# Antibody swaps against ribosome-binding factor A

The target is ribosome-binding factor A from Wolinella succinogenes.

Target sequence (residues unprefixed): MKEKSVKLQRTESLLKEVIPEALSTLSDTRLNSLGVVEVDCSKGKYHAEVYLDAPFATPEEKREILRQLRLAEGTIRDHCLSATGWFKCPRFHFNFDDSTDKANRLDAIFEQLKKERES

Starting Fv (heavy chain H:, light chain L:, each numbered sequentially): VH: QVQLQQSGPRLVRPSQTLSLTCAISGDSVSNTKVGWSWIRQSPSRGLEWLGRTIYNSRWRNYYAVSVKSRITVNPDTSRNQFTLQLNSVTPEDTALYYCARIQPIDYEEYYFDYWGQGTLVTVSS VL: QSALTQPASVSGSPGQSITISCTGTSSDVGGLEDVSWYQQHPDKAPKVLLYDVSKRPSGVSSRFSGSKSGNTASLTISGLQAEDQADYHCSSYVYKLGAVFGGGTKLTVL

All structures and binding effects here are computed predictions, not laboratory measurements.

## Y to L at position L:95

Does this CDR-L3 position need a ring?

Result: Predicted binding is about unchanged, so the start remains the working design. Leucine loses tyrosine's contact with T84 but still meets L14, suggesting that a smaller hydrophobic group suffices.

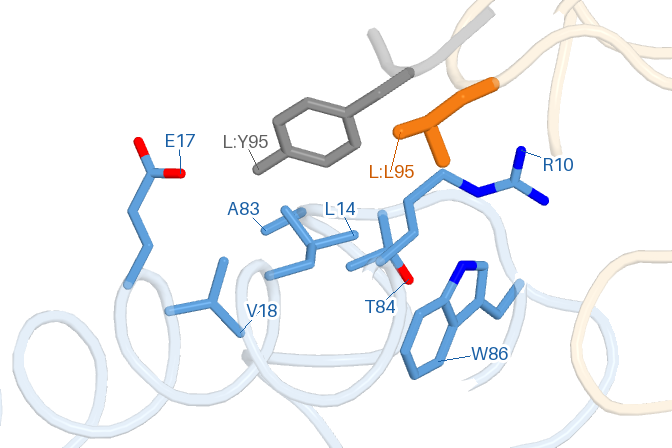
Y to L at L:95, old side chain gray and new orange, with target residues including L14 and T84 in blue. Each close-up shows one of several predicted models, with close polar atoms joined by dashes; a bond that most other predictions lack is treated as absent in the text.

## Y to D at position H:107, E to D at position L:33

What do two aspartates do?

Result: The variant scores level and is set aside. H:D107 gives up T11, W86 and P90 but keeps the backbone hydrogen bond to F87. The shorter L:D33 leaves V6 and K7 and only grazes R10.

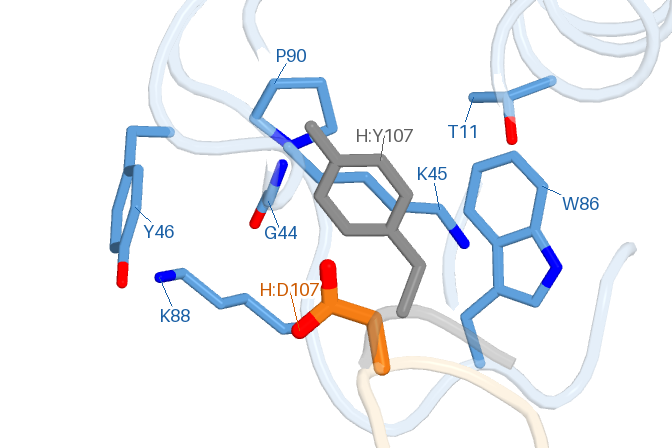
Y to D at H:107, near K45, W86 and K88.

## R to I at position H:60

Can a hydrophobic residue stand in for this CDR-H2 arginine?

Result: Predicted binding is weaker, and arginine stays. Both side chains rest against L81, but isoleucine cannot form the salt bridge to D78, the likely cost.

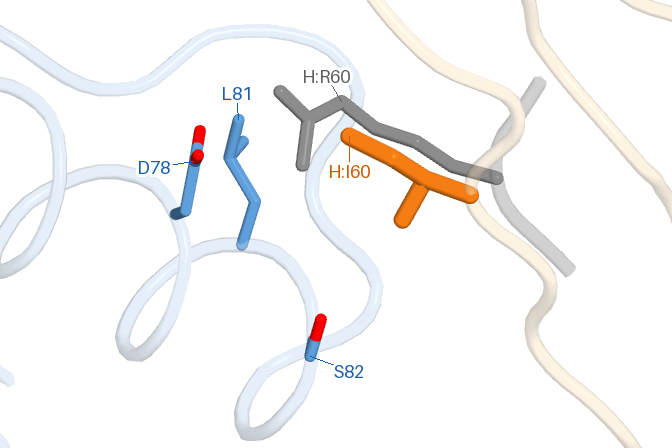
R to I at H:60, beside D78 and L81.

## Y to Q at position H:107, Y to M at position L:93

What follows from replacing two tyrosines?

Result: Computed binding hardly moves, and neither swap is kept. H:Q107 loses T11 and P90 but adds a backbone hydrogen bond to K88. Position L:93 trades its hydrogen bond to T84 for one from its backbone to K7. These exchanges may cancel.

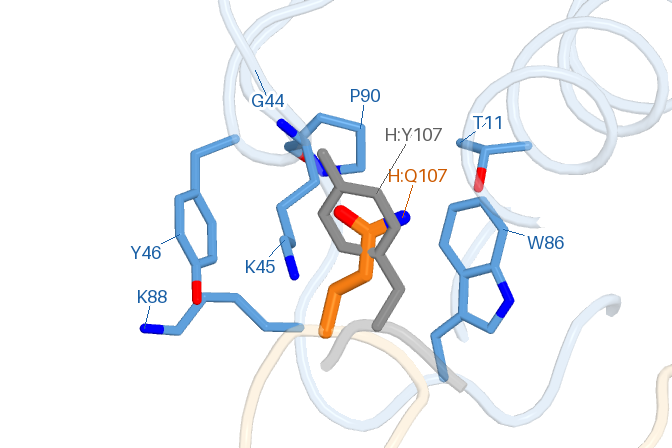
Y to Q at H:107, near K45, W86 and K88.

## Y to I at position H:107

How does a branched side chain fare in CDR-H3?

Result: It scores slightly above the working design and is adopted. Isoleucine keeps K45, W86, P90 and the F87 backbone bond, exchanging T11 and K88 for Y46. A compact hydrophobe may fit this patch a little better.

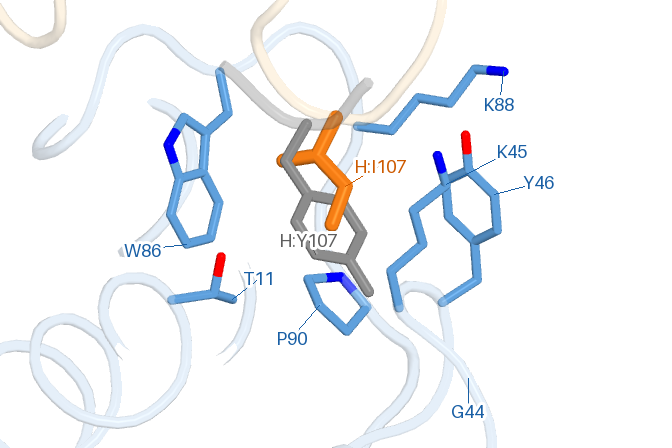
Y to I at H:107, among Y46, W86 and P90.

## R to Y at position H:52, Y to E at position L:95

What if one loop gains a ring and another an acid?

Result: Predicted binding stays similar, and both swaps are dropped. Like arginine, H:Y52 hydrogen-bonds to the G85 backbone, and it also leans on F87. Charged L:E95 nearly loses hydrophobic L14, perhaps offsetting that gain.

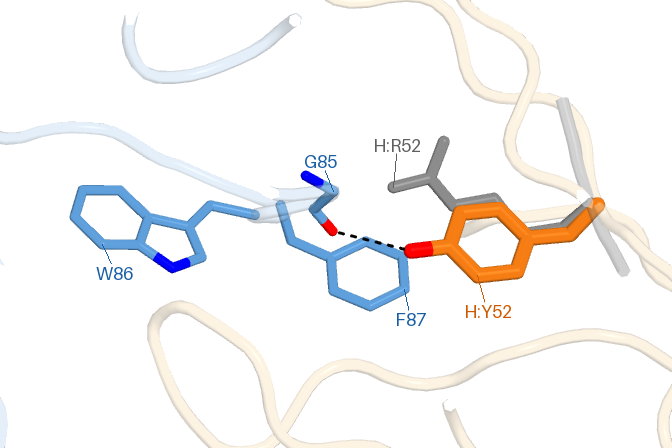
R to Y at H:52, beside G85 and F87.

## E to Y at positions H:109 and L:33

What happens when two glutamates become tyrosines?

Result: Computed binding goes up, and both carry forward. H:Y109 loses a salt bridge to K7 but still lies against it and hydrogen-bonds to R10. L:Y33 covers V6 and R10, where glutamate only brushed K7. Elsewhere, L:D34 pairs with K7 and L:K96 with E21. Rings may suit these long basic side chains, but neither swap can be credited alone.

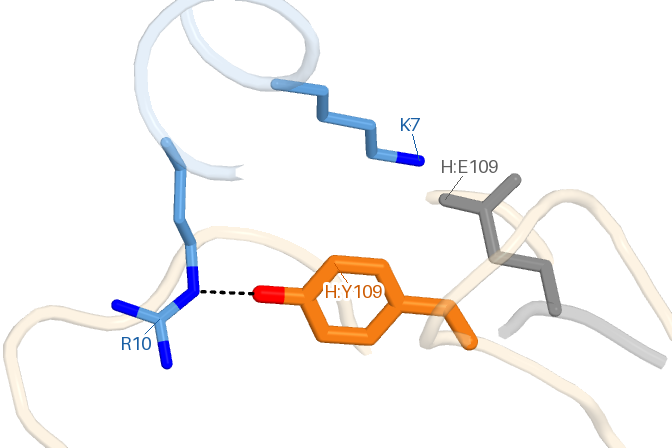
E to Y at H:109, beside K7 and R10.

## D to Y at position H:106

How does tyrosine compare with this aspartate?

Result: The two score about alike, so aspartate remains. A salt bridge to K7 gives way to contact with K45, apparently an even trade.

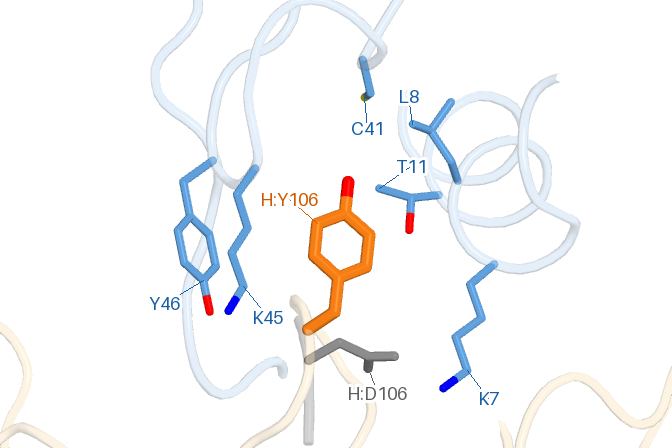
D to Y at H:106, near K7 and K45.

## E to Y at position H:108

Does this position favor a charge or a ring?

Result: The tyrosine variant is a better predicted binder and becomes the working design. It surrenders the R10 salt bridge, keeps W86, reaches L14 and hydrogen-bonds to T11, while L:Y93 also engages W86. The ring probably fills hydrophobic space between the target's helix and loop.

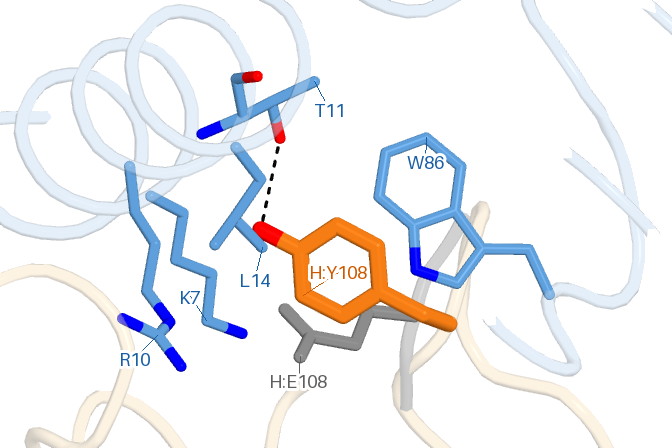
E to Y at H:108, among T11, L14 and W86.

## Y to Q at position H:108

What does glutamine do in the same place?

Result: Computed binding goes down, and tyrosine is retained. Glutamine touches and hydrogen-bonds to W86 but misses T11 and L14, and L:Y93 lets go of W86. An amide seems a poor substitute for the ring's surface.

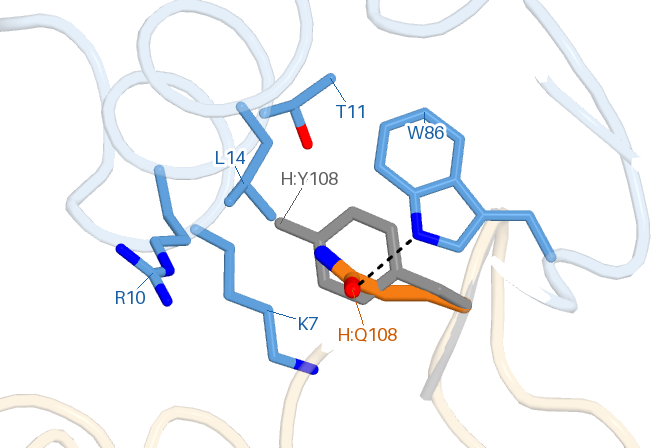
Y to Q at H:108, among T11, L14 and W86.

## D to E at position L:34

Does the length of this CDR-L1 acid matter?

Result: Predicted binding holds steady, and the swap is left behind. Glutamate still touches K7, while the salt bridge moves from K7 to R10. Either basic partner may serve.

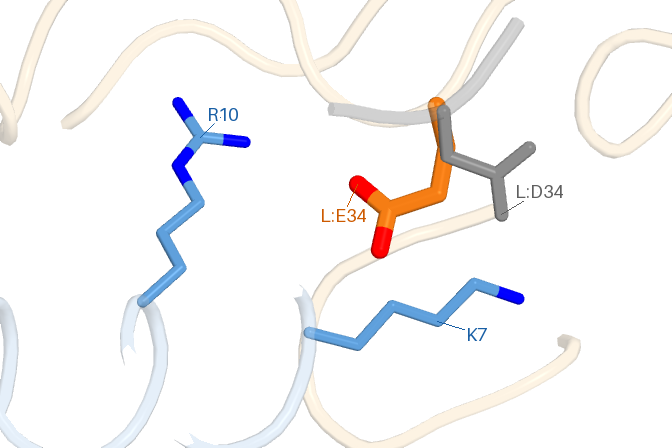
D to E at L:34, beside K7 and R10.

## Y to Q at position L:33

How does an amide compare with this ring?

Result: The variant scores far below the working design and is discarded. Glutamine keeps V6 but shifts from R10 to K7. H:Y108 loses its T11 hydrogen bond, and H:Y62 leaves A83. New bonds also form, so the contacts do not fully explain so large a drop.

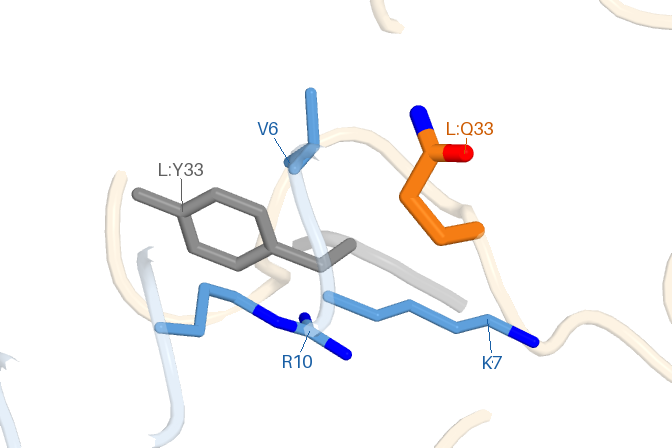
Y to Q at L:33, near V6, K7 and R10.

## P to I at position H:104

What comes of replacing the CDR-H3 proline?

Result: Predicted binding is slightly stronger, and isoleucine joins the working design. Both residues sit against F87. New hydrogen bonds link H:D106 to Y46 and the L:Y93 backbone to R10, perhaps because the loops settle differently without proline's constraint.

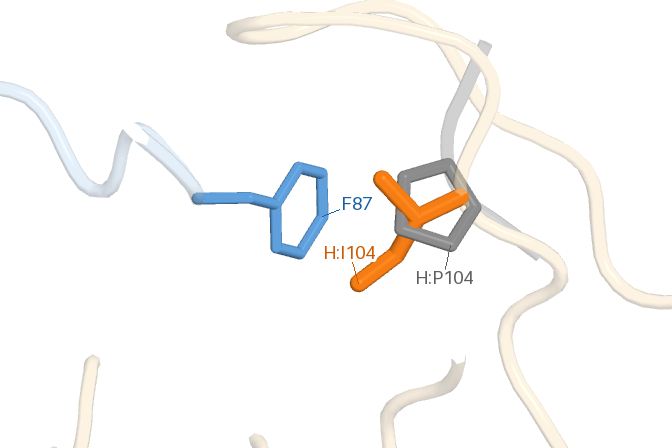
P to I at H:104, beside F87.

## Y to Q at position L:33, with H:I104

What does this swap do in the current working design?

Result: This time computed binding barely changes, and tyrosine stays. Glutamine leaves V6 and scarcely reaches R10, but neighboring L:L32 takes up both contacts. That may compensate, suggesting that the ring's value depends on its surroundings.

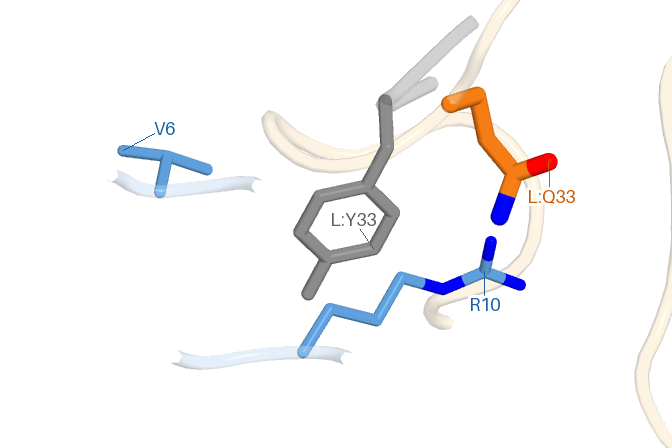
Y to Q at L:33, near V6 and R10.

## Y to S at position H:108

Can serine's hydroxyl do the job of tyrosine's?

Result: The swap is predicted to impair binding and is rejected. Serine retains only W86, losing R10, L14 and the hydrogen bonds to T11. It is probably too short to span the site.

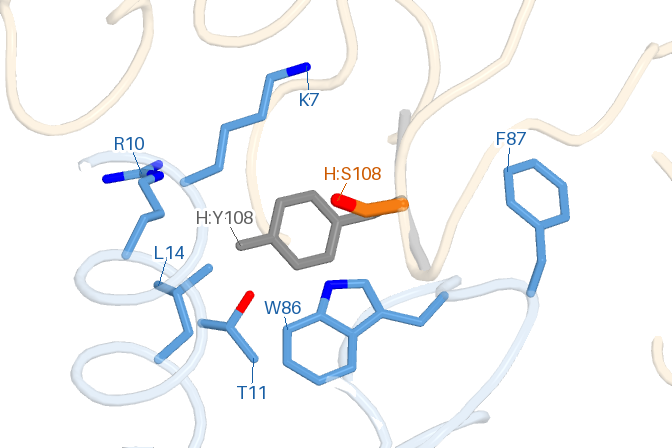
Y to S at H:108, among T11, L14 and W86.

## The final design

The best design carries H:I104, H:I107, H:Y108, H:Y109 and L:Y33. Its predicted binding is far stronger than the start's, with a confidently modelled interface.

Final sequence: VH: QVQLQQSGPRLVRPSQTLSLTCAISGDSVSNTKVGWSWIRQSPSRGLEWLGRTIYNSRWRNYYAVSVKSRITVNPDTSRNQFTLQLNSVTPEDTALYYCARIQIIDIYYYYFDYWGQGTLVTVSS VL: QSALTQPASVSGSPGQSITISCTGTSSDVGGLYDVSWYQQHPDKAPKVLLYDVSKRPSGVSSRFSGSKSGNTASLTISGLQAEDQADYHCSSYVYKLGAVFGGGTKLTVL

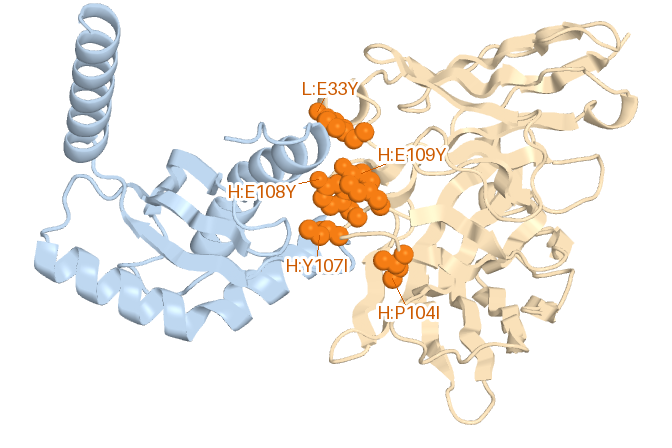
The final complex, target pale blue and binder pale orange, with changed side chains as orange spheres.

## What does this target want?

The predictions favor tyrosine at H:108, spanning T11, L14 and W86, and arginine at H:60, facing D78. They also favor tyrosines at H:109 and L:33, taken together, against V6, K7 and R10. Isoleucine offers small gains at H:104, against F87, and at H:107, whose backbone bond to F87 survives every swap tried there.

They argue against glutamate, glutamine or serine at H:108 and against trading the H:60 charge for isoleucine. Glutamine at L:33 is risky: tolerated in one setting, it is very costly to predicted binding in another.